# A helical minibinder against a Chromobacterium DUF6979 family protein

A phenylalanine flanked by tryptophan, tyrosine and aliphatic side chains marks this site on a DUF6979 family protein from Chromobacterium. Lysines and a polar loop lie nearby.

Target sequence: MQQSRLEAIELYKTGTPLPEAWHLAAIKIFSQKQQASIEKGCPKSAFLGLASAGKIKGIPKGNYTKSEDNKNYALTALEIITNNPLLASDAKLLWKLVMNGVEKSHNQQMDVVITLWNAKKFSHQ

Starting binder, 76 residues: SAEIERLKNELMRLAEEIMRQGRMSPRARREVERILRELERIMRELPREDGDHEDDLFIVLFLILIADDLLEAYGQ

Predicted complex (target, then binder):
């Protein structure tokens, strides 16, 4: 998911309006990553968890995932970025803050949150 | 599901054409709106009780987000 964040930022730098840059990045990620990224459970669960909590514009609150861990990681990350938006450029640091001293491998959960944040897809943005 | 895969492929083709042209024709708008209605119907109807539909829910919700964005960005 670091690739999708980089692609959105690169398009933004070339003068593409941010909504268009998000569309291009999302389509490219979804098309390229459909086979690999959907099969990775952690980014999927992070997205579904954010959606379940009603955090994503246009998606009603609901029960979209049984995963609690990746949902809670994503919600914690969203809270951290909301309080310090500069962290939306550093997935590794964000993950360390979410883990708060727990050692656990990052599996692109923060990249999902960061991509949605930079595209202004959260309801409070 | 074959219905979700078909809708995904249709939306991705429309999205690429809309972005290449820099605008949404009235026909493209009608097609995106139709796909959005079908995706919203599927979202409401997908069972959640056995937990086995998370892959389908992920695809459907992500496609809804893309369709909404296309309409917001290009659907004057």
């Amino acid at each position: 998911m670091q690739q999708s964040r980089l692609e959105a930022i690169e398009l933004y730098k070339t003068g593409t309006p941010l909504p268009e840059a998000w569309h291009l990045a999302a389509i490219k990620i979804f098309s390229q990553k459909q086979q690999a990224s959907i099969e990775k459970g952690c980014p999927k669960s992070a997205f579904l968890g954010l959606a379940s909590a009603g955090k994503i514009k246009g998606i009603p609150k609901g029960n979209y995932t049984k995963s609690e861990d990746n949902k809670n990681y994503a919600l914690t990350a969203l809270e951290i970025i909301t309080n310090n938006p500069l962290l939306a450029s550093d997935a590794k640091l964000l993950w360390k803050l979410v883990m708060n001293g727990v050692e656990k491998s990052h599996n692109q959960q923060m990249d999902v949150v960061i991509t949605l944040w930079n595209a202004k897809k959260f309801s409070h943005q | 599901s074959a219905e979700i895969e078909r809708l995904k492929n249709e939306l991705m083709r429309l999205a690429e054409e809309i972005m290449r042209q820099g605008r949404m024709s009235p026909r493209a708008r009608r097609e995106v709106e139709r796909i959005l209605r079908e995706l919203e119907r599927i979202m409401r109807e997908l069972p959640r009780e056995d937990g086995d539909h998370e892959d389908d829910l992920f695809i459907v919700l992500f496609l809804i987000l893309i369709a909404d964005d296309l309409l917001e960005a290009y659907g004057q």

That phenylalanine is target F47, and the binder's third helix meets it with F58, L61, F62 and L65. All structures and binding effects described here are computed, with none measured. Each variant makes substitutions in the working design, the best binder so far, and replaces it only if predicted to be better.

## L57I and L63Q

In helix 3, binder L57 rests against target Y64, and binder L63 against target F30. This variant is predicted to perform far worse than the working design. No reliable pose emerges, so contacts cannot explain the loss. Isoleucine's branching near the backbone and glutamine's polarity are both possible causes.

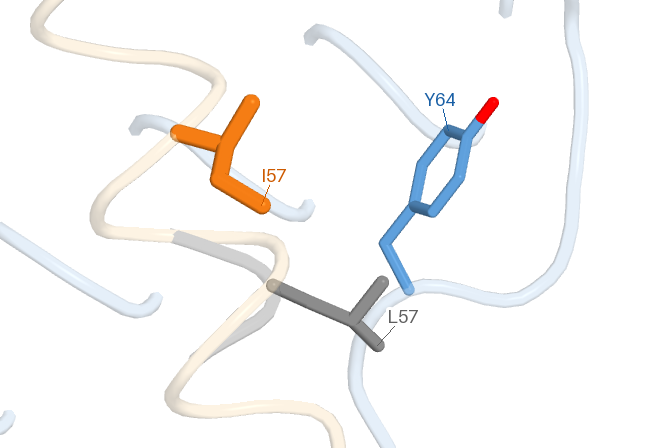
L57I laid onto the earlier pose beside target Y64, with the old side chain gray, the new one orange and the target blue. The close-ups each come from a single predicted structure, whose polar contacts are dashed; a bond that most other predictions lack is treated as absent in the text.

## Q21E and L36V

Neither binder Q21 in helix 1 nor L36 in helix 2 keeps a contact with the target. In the prediction, the pair seems binding-neutral. The new residues also stay clear of the target, which probably explains the tolerance.

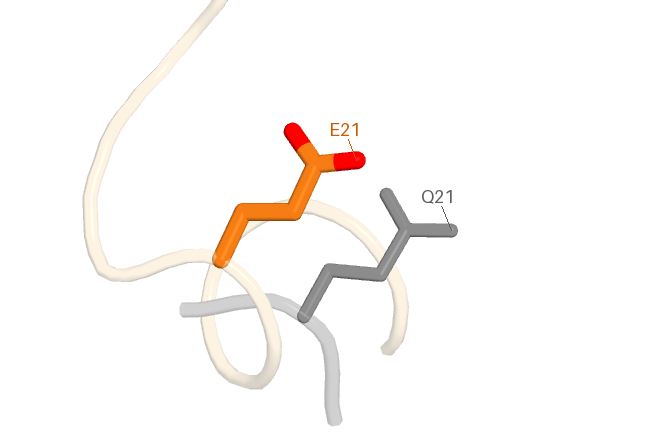
Q21E, with no target residue near enough to draw.

## E54Y and L57I

Binder E54 in helix 3 touches target L48 and hydrogen-bonds to target T65 and the K66 backbone, while binder L57 meets target Y64. Checked in silico, the variant looks like a severe downgrade. It has no dependable pose. L57I has now appeared in two large losses, making it suspect, though replacing a hydrogen-bonding acid with a bulky ring could suffice.

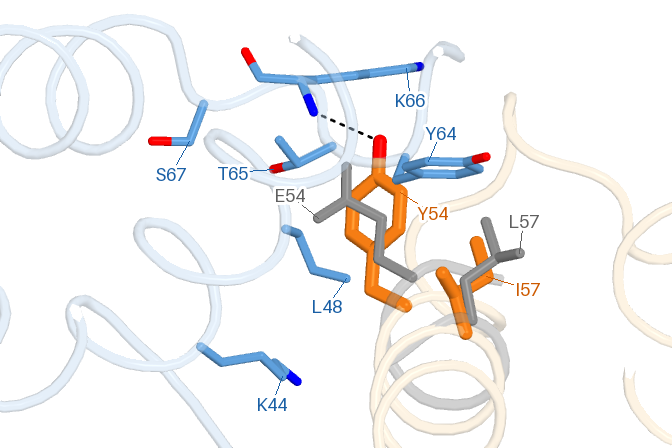
E54Y and L57I with target L48, Y64, T65 and K66.

## R48Q and L61M

Binder R48, in the loop before helix 3, lies against target N63 and Y64 and hydrogen-bonds to the N63 backbone. Binder L61 in helix 3 contacts target F47, I59 and Y64. Against the target, the variant is predicted to outperform the working design, and both substitutions are carried forward.

Binder Q48 preserves the arginine's contacts. M61 keeps the leucine's partners and adds target L48 and A51, while binder I66 gains target F30. Flexible methionine plausibly fills this hydrophobic pocket more fully, although its contribution is not isolated.

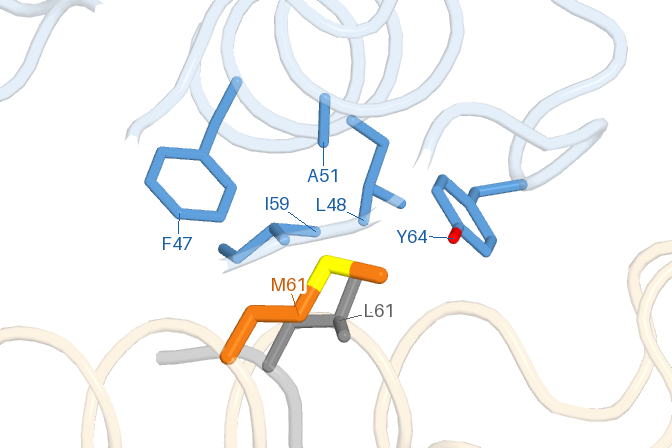
L61M among target F47, L48, A51, I59 and Y64.

## M19L

Binder M19 in helix 1 leans on target H23 and L24. Modelled binding seems unchanged. L19 touches target E20 instead, suggesting that this position can trade partners at little cost.

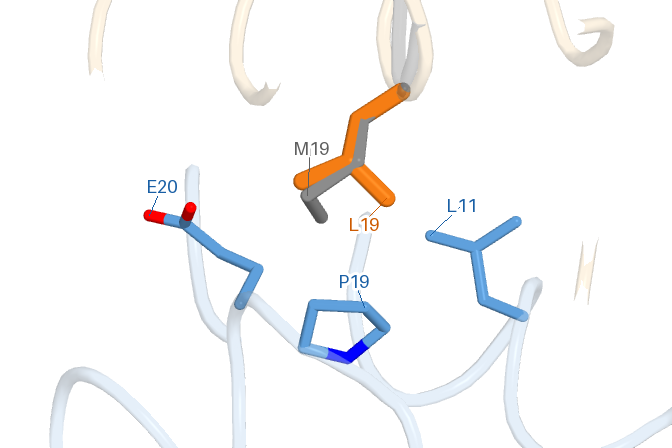
M19L, with the old binder laid onto the new pose, near target L11, P19 and E20.

## M61F and Y74H

Binder M61 occupies the pocket of target F47, L48, A51, I59 and Y64. Binder Y74, late in helix 3, now has no lasting contact. Computation marks the pair as a steep downgrade. F61 touches the same residues and H74 remains free, so the contacts offer no clear cause. A rigid ring may fit the pocket poorly.

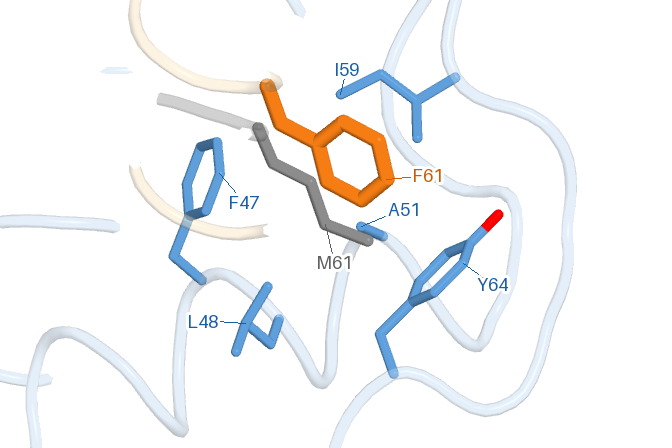
M61F among target F47, L48, A51, I59 and Y64.

## M61E and Y74K

The binder's pocket-filling M61 and unengaged Y74 both become charged. The variant is predicted to bind far less well than the working design. No trustworthy pose results. The cost of burying a carboxylate among hydrophobic side chains is a likely reason, though Y74K may contribute.

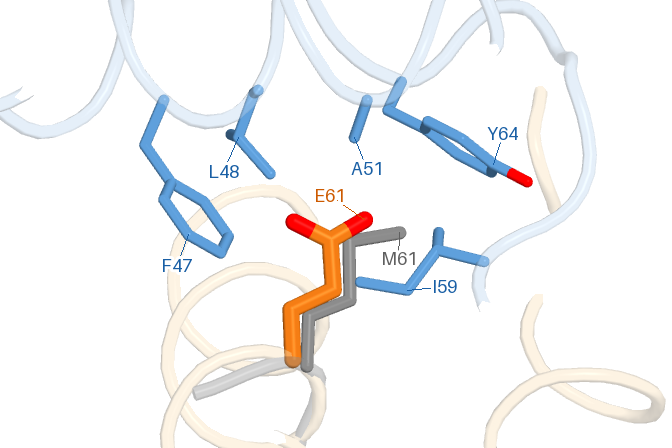
M61E laid onto the earlier pose, among target F47, L48, A51, I59 and Y64.

## L70R

Binder L70 in helix 3 only grazes target H23. The substitution seems to hurt predicted binding badly. The pose shifts, R70 meets target Y12, and binder M43 and Q48 lose their contact with target P60 and hydrogen bond to target N63, respectively. A long cation here may favor a poorer placement of the whole binder.

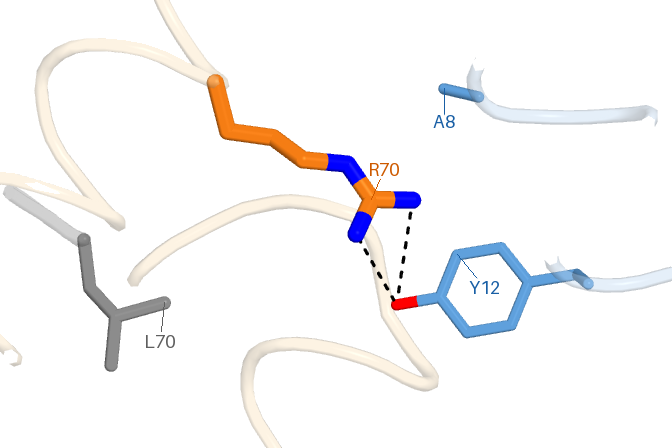
L70R, with the old binder laid onto the new pose, near target A8 and Y12.

## D55M and L63E

In helix 3, binder D55 forms a salt bridge with target K44, and binder L63 touches target F30. In silico, the pair looks like a wash. Each new side chain packs against its predecessor's partner. Binder E54 takes up a salt bridge with target K44, perhaps compensating for the lost one.

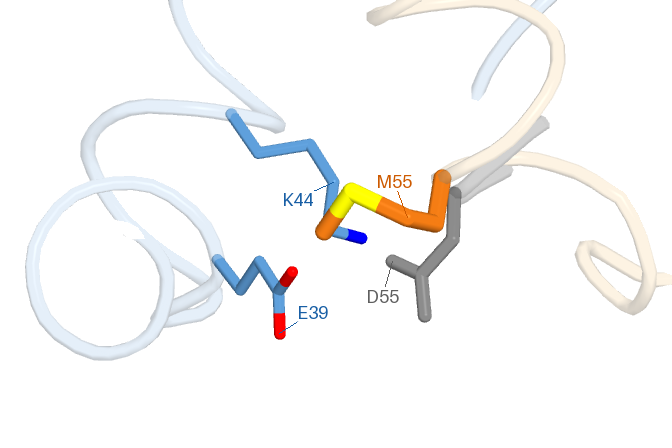
D55M with target E39 and K44.

## A73K

Binder A73, near the end of helix 3, has no persistent partner. The variant is predicted to perform on par with the working design. K73 reaches target P19, but contacts elsewhere with target I27 and F30 lapse, possibly cancelling any benefit.

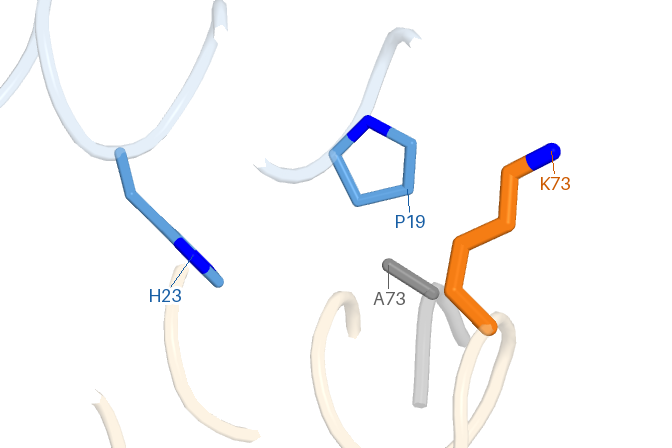
A73K with target P19 and H23.

## E49G

Binder loop residue E49 just brushes target K66. The substitution seems to help computed binding and is carried forward. G49 forms a backbone-to-backbone hydrogen bond with target N63, and packing around target F30 rearranges. Glycine adopts conformations that other residues find costly, which may let the two loops pair with less strain.

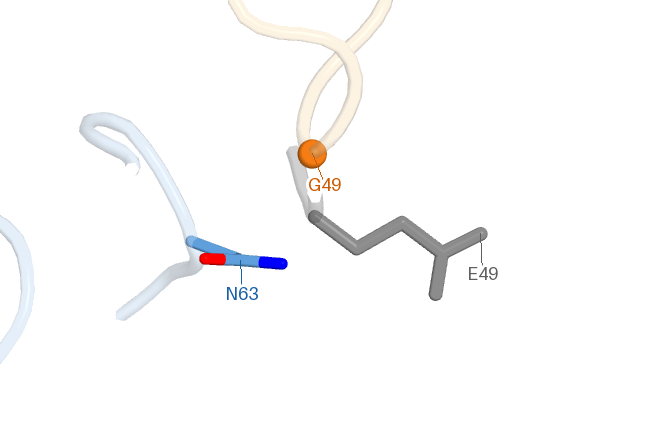
E49G beside target N63.

## A73I

Binder A73 still lacks a regular contact. Checked computationally, isoleucine looks like an even trade. It touches target P19 as the pose shifts. Since lysine does likewise without benefit, added bulk here appears to be worth little.

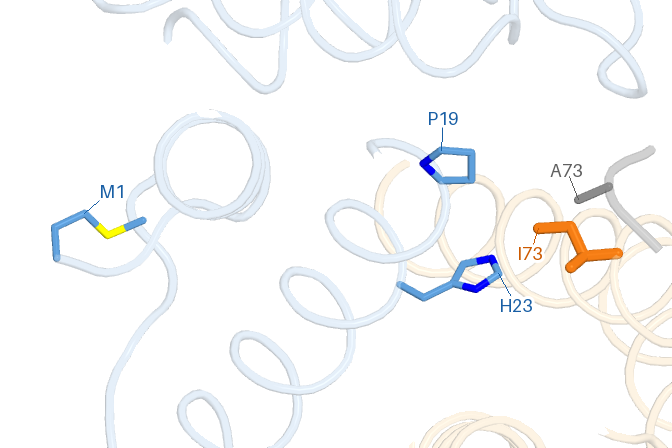
A73I with target M1, P19 and H23.

## M19I and L57Y

Binder M19 has no stable contact in the current pose, while L57 sits against target Y64. The variant is predicted to perform worse than the working design. In a shifted pose, I19 skims target E20 and H23, and Y57 retains target Y64. Leucine's shape may suit position 57 best, but M19I could share the blame.

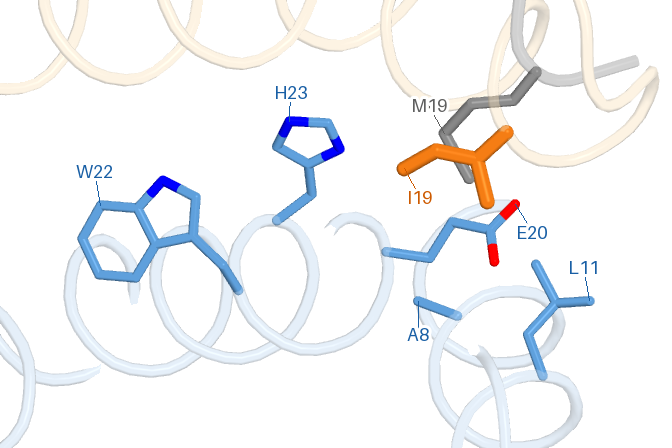
M19I near target E20, W22 and H23.

## D69F

Binder D69 in helix 3 makes a salt bridge with target K121. The substitution seems neutral for predicted binding. The binder shifts and F69 settles against target E20 and H23, so new packing may offset the lost charge pair.

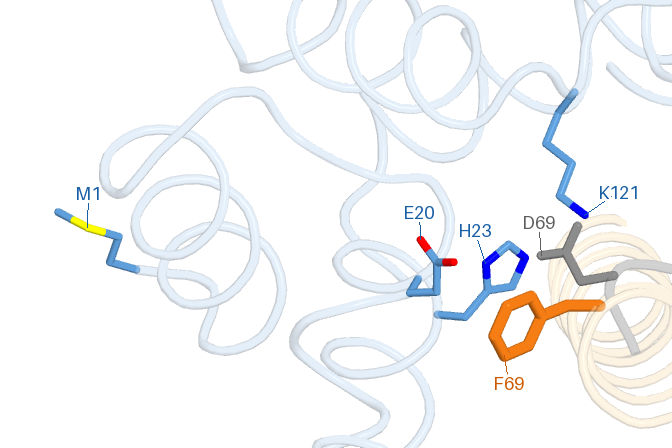
D69F with target E20, H23 and K121.

## D50E and E54Q

Binder loop residue D50 lightly touches target K66, and binder E54 holds its hydrogen bonds to target T65 and K66. In silico, this looks like a major downgrade. The pose moves, E50 lies against target K66, and Q54 keeps only target L48. Glutamine is close to glutamate in size, which points to the lost charge and hydrogen bonds, though D50E is not excluded.

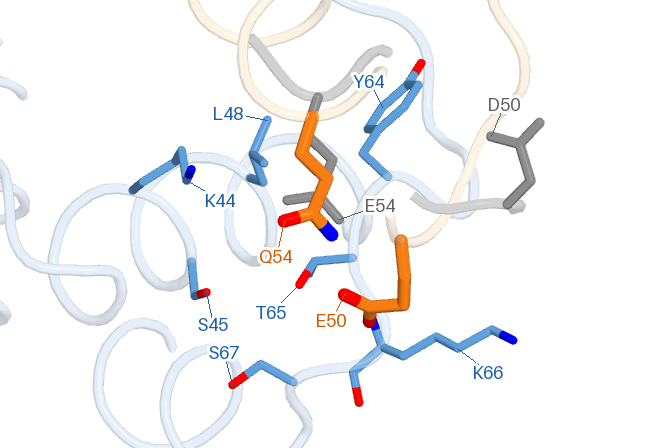
E54Q and D50E with target K44, L48, T65 and K66.

## E54D and F58V

Binder E54 bonds to the same target loop, and F58, a helical turn away, contacts target F30, K44 and F47. Predicted performance is level with the working design. In a shifted pose, D54 touches target K44 and L48, and V58 meets target I38, F47 and L48.

Hydrogen bonds to target N63, T65 and K66 disappear, so they are not indispensable. Keeping a negative charge near target K44 may be what matters.

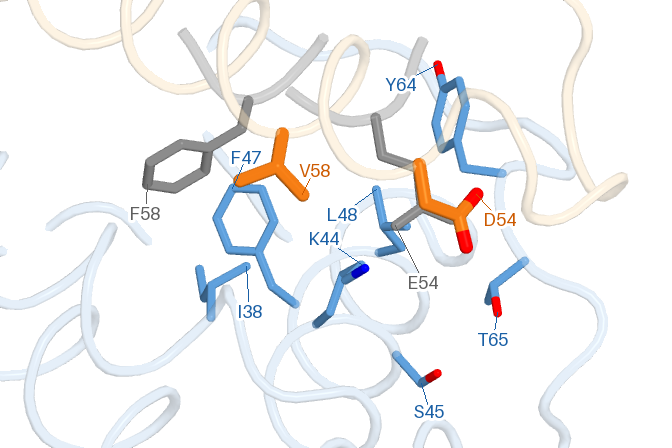
F58V and E54D with target I38, K44, F47 and L48.

## E16K and E54L

Binder E16 in helix 1 has no steady partner, whereas E54 engages target L48, T65 and K66. The pair seems to weaken modelled binding greatly. K16 stays out of contact, and L54 retains only target L48. Loss of the acid at position 54 is again the likeliest explanation.

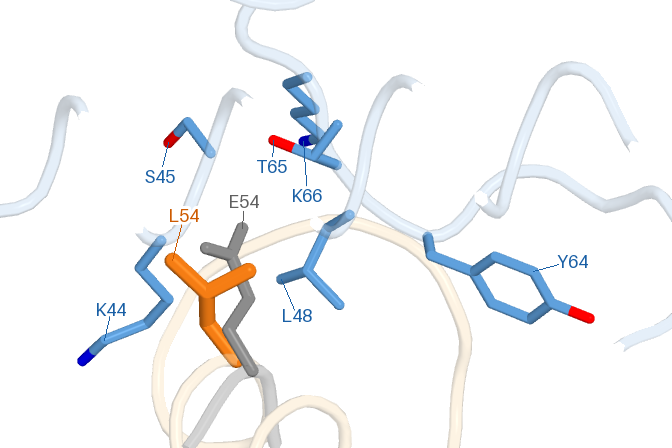
E54L with target K44, L48, T65 and K66.

## E40Y and F62M

Binder E40 in helix 2 makes no sustained contact, and F62 in helix 3 rests on target A26 and F30. Checked in silico, the pair looks like an upgrade, and both substitutions are kept. Y40 lies against target G58 and hydrogen-bonds to its backbone, while M62 nestles among target W22, F30 and F47. The gain may come from the wider interface, methionine's fit between aromatic rings, or both.

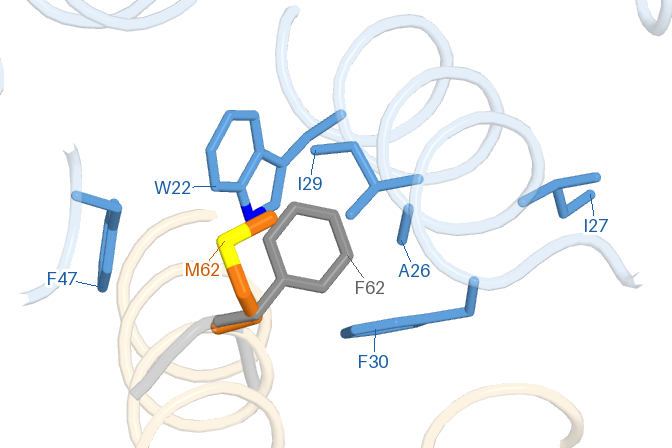
F62M among target W22, A26, F30 and F47.

## The resulting design

The best design carries E40Y, R48Q, E49G, L61M and F62M. It is predicted to bind far better than the start, with a confidently modelled interface.

Final sequence: SAEIERLKNELMRLAEEIMRQGRMSPRARREVERILRELYRIMRELPQGDGDHEDDLFIVMMLILIADDLLEAYGQ

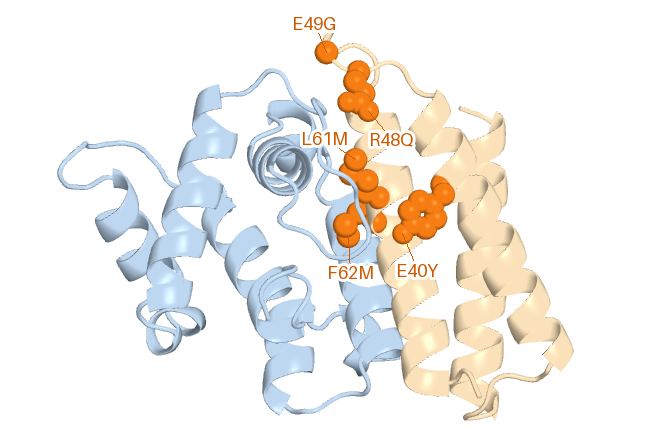
The final complex, with the target pale blue, the binder pale orange and side chains that differ from the start as orange spheres.

## What this target wants from a binder

The predictions favor a hydrophobic face on helix 3, built from binder positions 57, 58, 61, 62 and 65 around target F47. They support leucine at 57 and flexible methionines at 61 and 62, while 58 can accept valine alongside E54D. Position 54 appears to need an acid, since every variant lacking one fares far worse. These preferences are all inferred from paired substitutions, and L65 is untested.

Beside this core, the models favor hydrogen bonds to the target's backbone, from binder Q48 and G49 to target N63 and from binder Y40 to target G58. Only glycine's benefit is shown in isolation. Binder positions 55, 63, 69 and 73 tolerate some change without predicted gain.

The predictions argue against arginine at 70 and, with less certain attribution, against a ring or charge at 61, isoleucine or tyrosine at 57, and an uncharged side chain at 54.